# A nanobody on the surface of glutathione S-transferase

The surface we are looking at is a patch of loops and helix edges on a glutathione S-transferase from Gammaproteobacteria. Acidic side chains lie among prolines here, and a nanobody covers them. The structures and outcomes we will discuss are all model predictions, not experimental results.

Here is the target: MLKLHGFSSSNYYNVPKLALLEKGLPFEEVVSYTGVGPKYRPEYLQKSPLGKVPCVETPEGFISESRAIFEYIERAHPEPSLLPDTPFGVAKVQEFSQFIELYFELVARRLIPNLLSGRQADPAVLKEVESGLTKAAAALPTLSSFETFAYGDQFTLADIAAILNLPVVRDVGNRFFNKDPLAAVPGLSDYCARMEERPHVKTIRADAAADRPGFMAHLKELYGI

And here is the starting nanobody: EVQLVESGGGVVQPGGSLRLSCAASGFTLSIYKMYWYRQAAGIERELIASITYTGIIYYVDSVKGRFTISRDNSENTMYLQMNSLRAEDTGLYYCATRIENGNYQVTVWGQGTLVTVSS

The predicted pose of the binder on its target:
Amino acid sequence: MLKLHGFSSSNYYNVPKLALLEKGLPFEEVVSYTGVGPKYRPEYLQKSPLGKVPCVETPEGFISESRAIFEYIERAHPEPSLLPDTPFGVAKVQEFSQFIELYFELVARRLIPNLLSGRQADPAVLKEVESGLTKAAAALPTLSSFETFAYGDQFTLADIAAILNLPVVRDVGNRFFNKDPLAAVPGLSDYCARMEERPHVKTIRADAAADRPGFMAHLKELYGI
Amino acid sequence: EVQLVESGGGVVQPGGSLRLSCAASGFTLSIYKMYWYRQAAGIERELIASITYTGIIYYVDSVKGRFTISRDNSENTMYLQMNSLRAEDTGLYYCATRIENGNYQVTVWGQGTLVTVSS
């Protein structure tokens, strides 16, 4: 049985978690907040080199990185598949997923410490993040119409990436720029509403809500607040 | 025109073996994910095995260890080697693939080949 290390409030942790739920696979959750903040436990670094979550424990050892863990799950349990059947389809799903992670989440991530701590952000970082999110939002319609799923009529890694990362982008935008940077993306609002109706997405959100007291206690310890 | 034609079905005793073939035309089989489905009387088609274009293989639990999926790229043909056959393996066996049609995948089915396992 796989052991998934992390916490239910983490968008990165929830990538492999949603994949496991959608495939109907059993797994154990091992709560670990060591991937948040500047302080990392030495023994966890042997499992996850940068101290980040998620990390999965398999019979063969530990795997870090959400995308590597997804690949392991998909290859070990190929049905039901979370990738398209064709080389072109797989490439388009990977293209979309990487775009979300690199140009939305990683950009917004620069302000996550400020969001979580309540501390004032560097004006230069604010400017760079706002510009980056604006540019990415303008480009996103080139990759998907969001008419059914992110890619075609199949739930895939592309949807997992969108479902779990775009709310972070909205939170950052609303908190620091007083606007939803995704508001004008055609079809996205209706798409997100449909995805939230999925049973396993509801489980992800419910578990995140249940995690809030433990996560808040961790943040108080981490930031001295 | 994209086509799949199954062959190799027949009547066999329990514990016996059969090898099914799925000949493909109109596309290169080795760069597509390929499926074997089984349909028993009065039941919906059941996915029993698949092979991706990178060679990742899936078997449903009921056939794992008894069935082997493979392909021969030079013959543009997929196979299902069925060993240790049981009465519950009786049914119509289909091969399938999905091809791109705009933003959708369209399933292409073969006609099916009948396997009867009788005592």

Numbering runs sequentially along each chain, without an antibody scheme. At the start, the target's Glu79 meets binder Lys33, Leu47 and Ser50, while its Asp85 meets binder Lys33, Tyr35, Arg98 and Gln105. CDR2 lies across the target's Pro78 and Pro87, and CDR3 reaches its Asp153. Each round edits the best design so far, the parent sequence, and is judged against it.

## CDR2 and the reach of CDR3

We begin with S50K+E100S+N103Q, and the predicted binding call is weaker than the parent sequence. Binder Ser50 starts out hydrogen-bonded to the target's Glu79, and binder Glu100 to the target's Thr86 and Tyr151, while binder Asn103 only grazes the surface. Losing those bonds could matter, but the variant cannot be placed reliably, so we cannot see what replaces them.

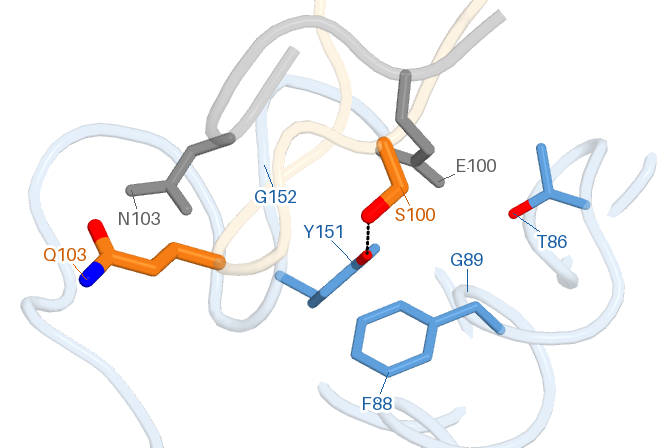
E100S and N103Q near target Thr86, Tyr151 and Gly152, with old side chains gray, new ones orange and target residues blue. In every panel, a dashed line is a polar contact in that particular model; the text counts only contacts that most of the models share.

What Y53W+Q105E does to predicted binding is essentially nothing. Binder Tyr53 rests against the target's Thr86, Pro87 and Val90, and tryptophan keeps only the proline. Glutamate at binder position 105 trades a hydrogen bond with target Gln154 for bonds to Thr86, while binder Glu100 lets go of target Tyr151. Gains and losses may cancel, and the parent sequence stays.

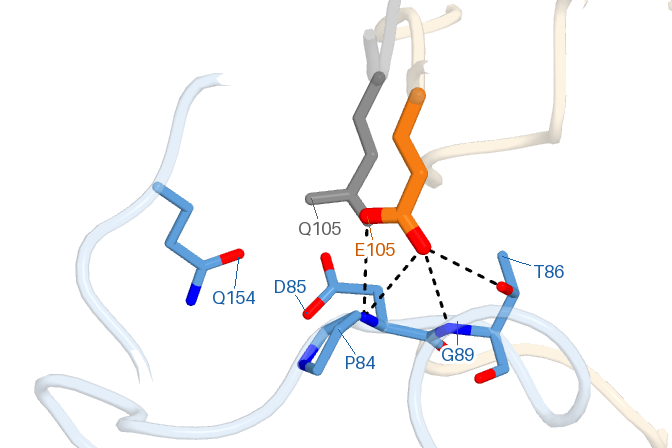
Q105E beside target Pro84, Asp85, Thr86 and Gln154.

Following Y104R+Q105E, the complex is predicted to be far more stable, and both edits carry forward. Binder Tyr104 simply leans on the target's Asp153, whereas arginine adds a salt bridge. Binder Glu105 again bonds to the backbone and side chain of target Thr86, despite the like charge of nearby Asp85. That aspartate loses its salt bridge to binder Arg98 and its backbone bond to binder Lys33. The new charge pair is a plausible source of the gain, though neither edit is tested alone.

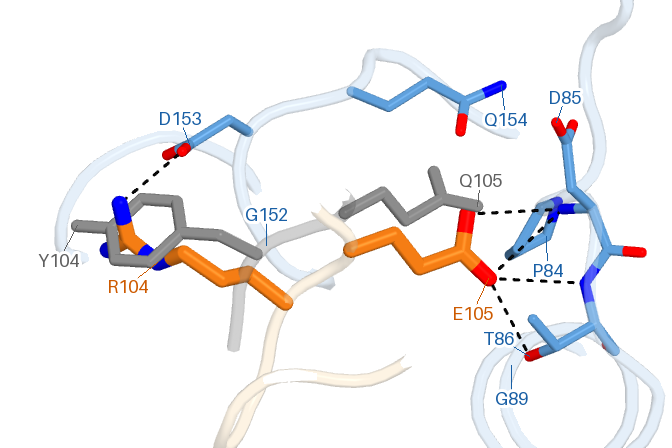
Y104R and Q105E with target Asp85, Thr86 and Asp153.

## Around the target's Glu79 and Pro78

The K33R+E105Q+V106P variant is one to drop, with far worse predicted binding. In the parent sequence, Lys33 forms a salt bridge with target Glu79, Glu105 holds target Thr86, and Val106 has no steady partner. The variant has no dependable placement. Arginine may fit poorly despite keeping the charge, or proline may distort CDR3, but these are guesses.

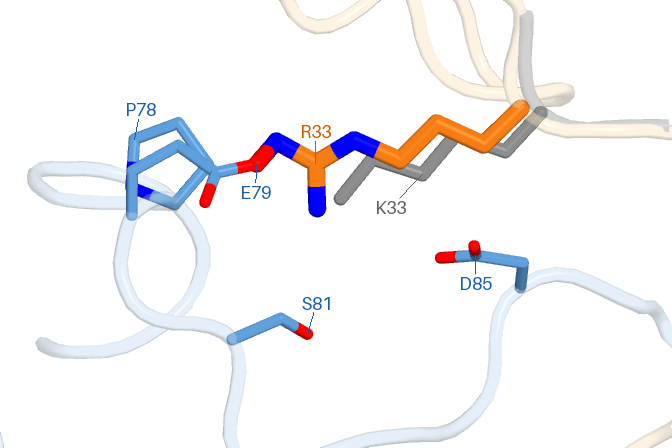
K33R near target Glu79 and Asp85.

If you make S50N+I99H, predicted binding goes down sharply. Binder Ser50 offers a small hydroxyl to the target's Glu79, and binder Ile99 just brushes target Thr86. The new contacts are too uncertain to read. Both larger residues tried at position 50 accompany losses, which may mean that space is tight, although each comes with other edits.

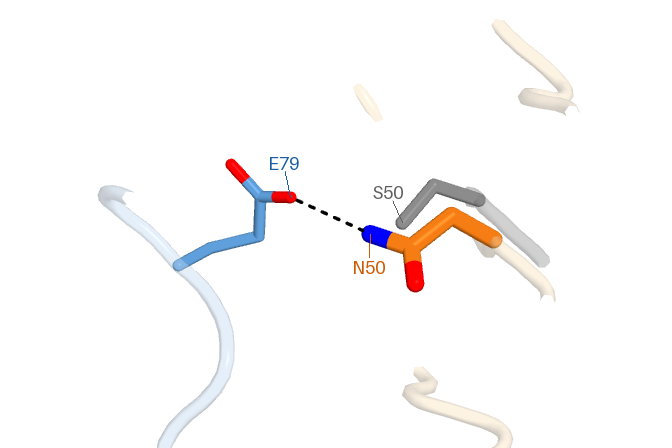
S50N beside target Glu79.

For I31L+Y32H+Y58W, the predicted binding call is improved, and this becomes the parent sequence. Binder Leu31 settles against target Pro87, which isoleucine hardly reaches, and binder His32 keeps tyrosine's contact with target Thr86. Binder Trp58 covers the target's Pro78 as well as Glu79, and a broad aromatic face generally suits a proline ring. Binder Lys33 and Arg98 also recover their bonds to target Asp85, and binder Asn103 gains a backbone bond to target Gly152. We cannot divide the credit.

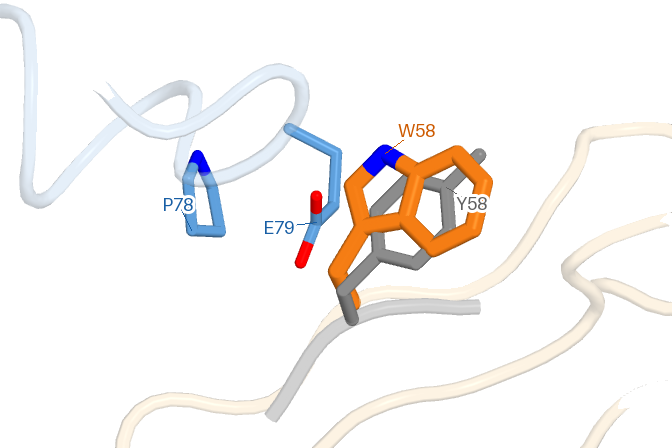
Y58W with target Pro78 and Glu79.

## The target's stretch from Pro84 to Val90

What Y53W+E105T does to predicted binding is reduce it. This time binder Trp53 touches the same residues as tyrosine. Binder Thr105, however, bonds to the target's Asp153, giving up glutamate's hold on Asp85 and Thr86, and binder Glu100 loses its packing against target Thr86 and Phe88. A looser grip on this stretch seems the likelier cause.

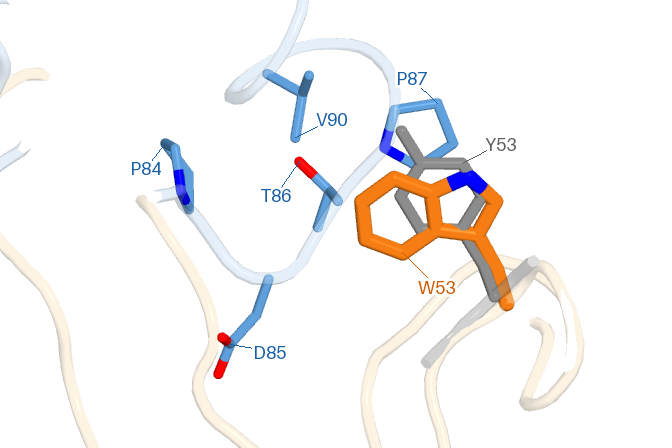
Y53W with target Asp85, Thr86, Pro87 and Val90.

The R98S+T107R variant is a keeper, predicted to bind better, so both edits join the parent sequence. Binder position 98 gives up a salt bridge to target Asp85 and a hydrogen bond to Gln154, but serine hydrogen-bonds to the aspartate through backbone and side chain. Binder Arg107 now supplies the salt bridge, from a position that had no steady contact. The edits appear to complement each other, surrounding the acid with donors while preserving its positive partner.

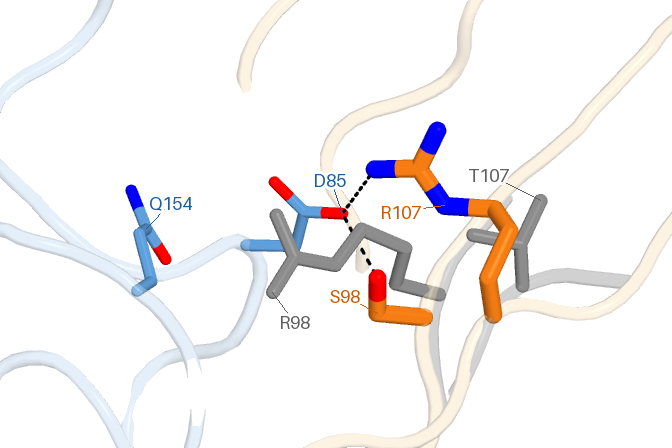
R98S and T107R with target Asp85 and Gln154.

If you make Y35K+I57L, predicted binding falls a long way. Binder Lys35 does form a salt bridge with target Asp85, but tyrosine's hydrogen bond and packing disappear, along with the binder's Arg107 salt bridge and Ser98 backbone bond. Binder position 57 only skims target Pro78 either way. The extra charge probably disrupts partners that already serve the aspartate well.

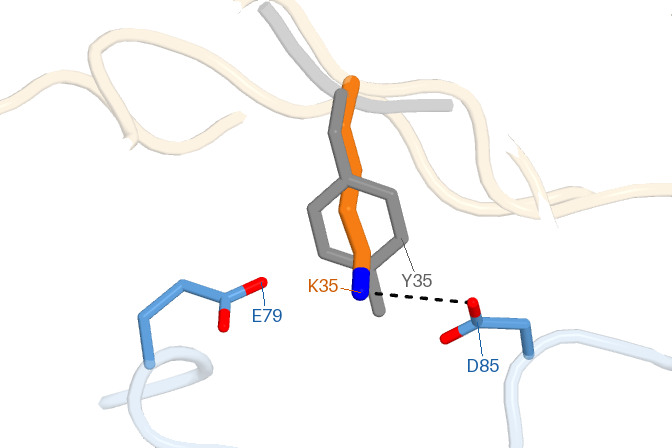
Y35K near target Glu79 and Asp85.

The next round is W58H+E105Y, and the predicted binding call is much weaker. Binder His58 still touches the target's Pro78 and Glu79, though with a smaller ring. Binder Tyr105 reaches target Tyr151 and Gln154 but forfeits the bonds to Thr86. As with threonine, removing the like charge beside target Asp85 brings no net benefit, perhaps because those bonds are worth more.

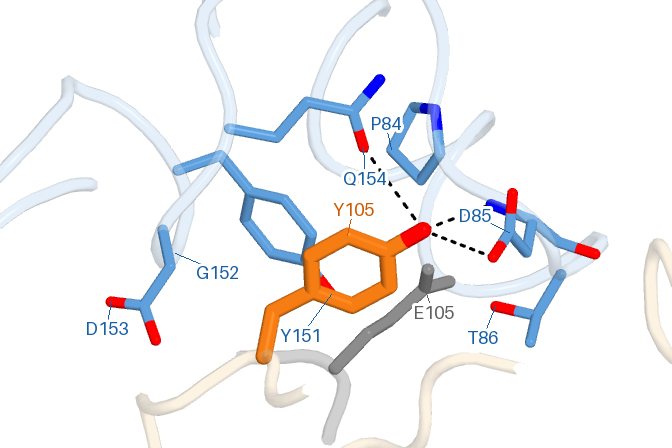
E105Y among target Asp85, Thr86, Tyr151 and Gln154.

What K33N+Y53D+T97N does to predicted binding is reduce it greatly. The binder loses the lysine that pairs with target Glu79 and the ring that covers target Pro87 and Val90, while its Thr97 had little contact to lose. No trustworthy arrangement emerges, but removing a positive charge and adding a negative one plausibly works against this acidic surface.

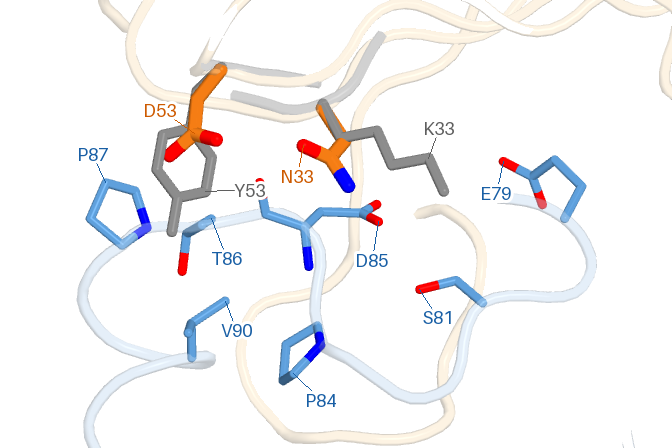
Y53D and K33N laid onto the earlier design's pose, with target Glu79, Asp85, Pro87 and Val90.

Following L31Y+Y53K, the modelled complex is far less stable. Binder Leu31 is by now a marginal contact, whereas binder Tyr53 spans the target's Asp85, Thr86, Pro87 and Val90. Neither replacement finds a steady partner. The nanobody shifts, gaining CDR3 contacts but losing others in CDR1 and CDR2. With either charge at position 53 accompanying a large loss, the ring itself may be what matters.

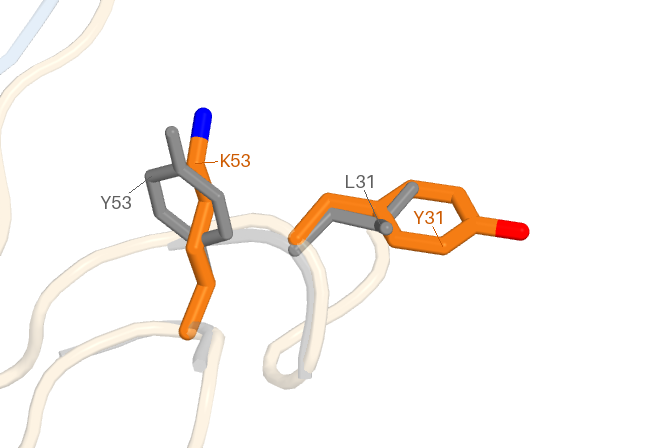
Y53K and L31Y, with the old binder laid onto the new pose and no target residue near enough to draw.

## The flanks at the target's Arg75 and Asp153

The K33N+I56E variant is one to discard, expected to bind far worse. Again the binder gives up its salt bridge to target Glu79, and its Ile56, which lies against target Arg75 and Pro78, becomes charged. Glutamate might seem a natural partner for that arginine, but we get no reliable structure to support such a pairing.

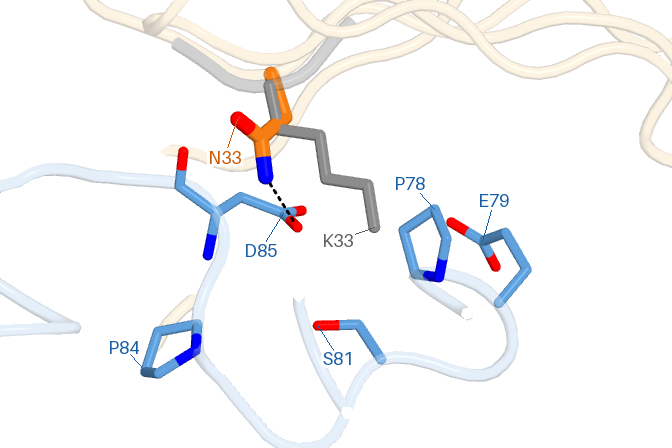
K33N near target Glu79, Ser81 and Asp85.

If you make T54I+R104Y, predicted binding goes down. Binder Arg104 now bridges to both Glu147 and Asp153 of the target, while tyrosine merely rests on target Gly152. Binder Ile54 adds only a glancing touch on target Arg75. The lost charge pairs are the likely explanation, in keeping with the gain when arginine arrives.

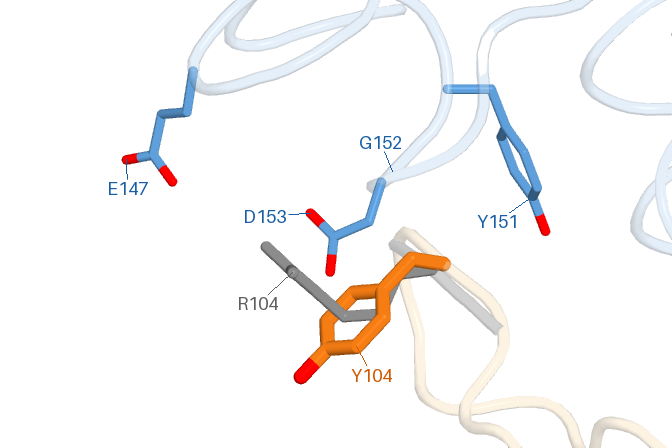
R104Y with target Glu147, Gly152 and Asp153.

For Y35N+I56Y, the predicted binding call is greatly weakened. Asparagine may be too short to replace binder Tyr35 at target Asp85, and tyrosine may crowd the place where binder Ile56 meets target Arg75 and Pro78. The variant's position is too uncertain for contacts to settle the question.

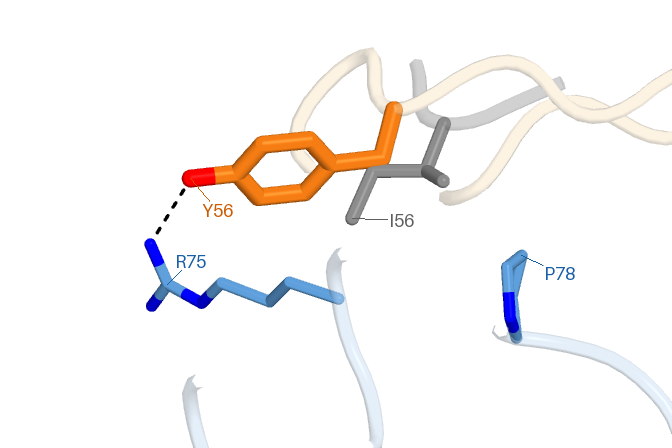
I56Y beside target Arg75 and Pro78.

## The whole interface

The best design carries I31L+Y32H+Y58W+R98S+Y104R+Q105E+T107R. It is predicted to bind far better than the start, with a confidently modelled interface.

Here is its sequence: EVQLVESGGGVVQPGGSLRLSCAASGFTLSLHKMYWYRQAAGIERELIASITYTGIIWYVDSVKGRFTISRDNSENTMYLQMNSLRAEDTGLYYCATSIENGNREVRVWGQGTLVTVSS

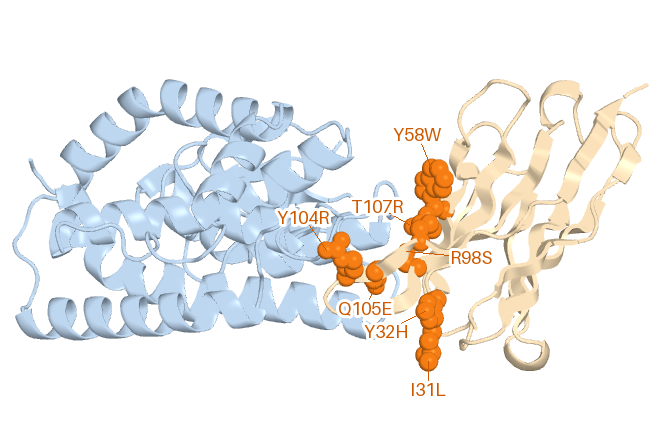
The whole final complex, with the target pale blue, the binder pale orange and the side chains that differ from the start as orange spheres.

So what does this target want? Because the edits always come in groups, our answers are inferences. The predictions favor well-placed positive charges: binder Lys33 for target Glu79, binder Arg107 for target Asp85, and binder Arg104 for target Glu147 and Asp153. They also favor hydroxyls at the binder's Tyr35, Ser50 and Ser98, and glutamates at its positions 100 and 105 to hydrogen-bond with target Thr86. Over the target's prolines, they prefer the binder's aromatic Tyr53 and Trp58, with nonpolar Ile56 alongside.

They argue against charging binder position 53, enlarging position 50, replacing Lys33, Tyr35 or Ile56, or giving up the bonds to target Thr86. Even on this acidic surface, an added positive charge seems to help only where it leaves the surrounding packing and hydrogen bonds largely in place.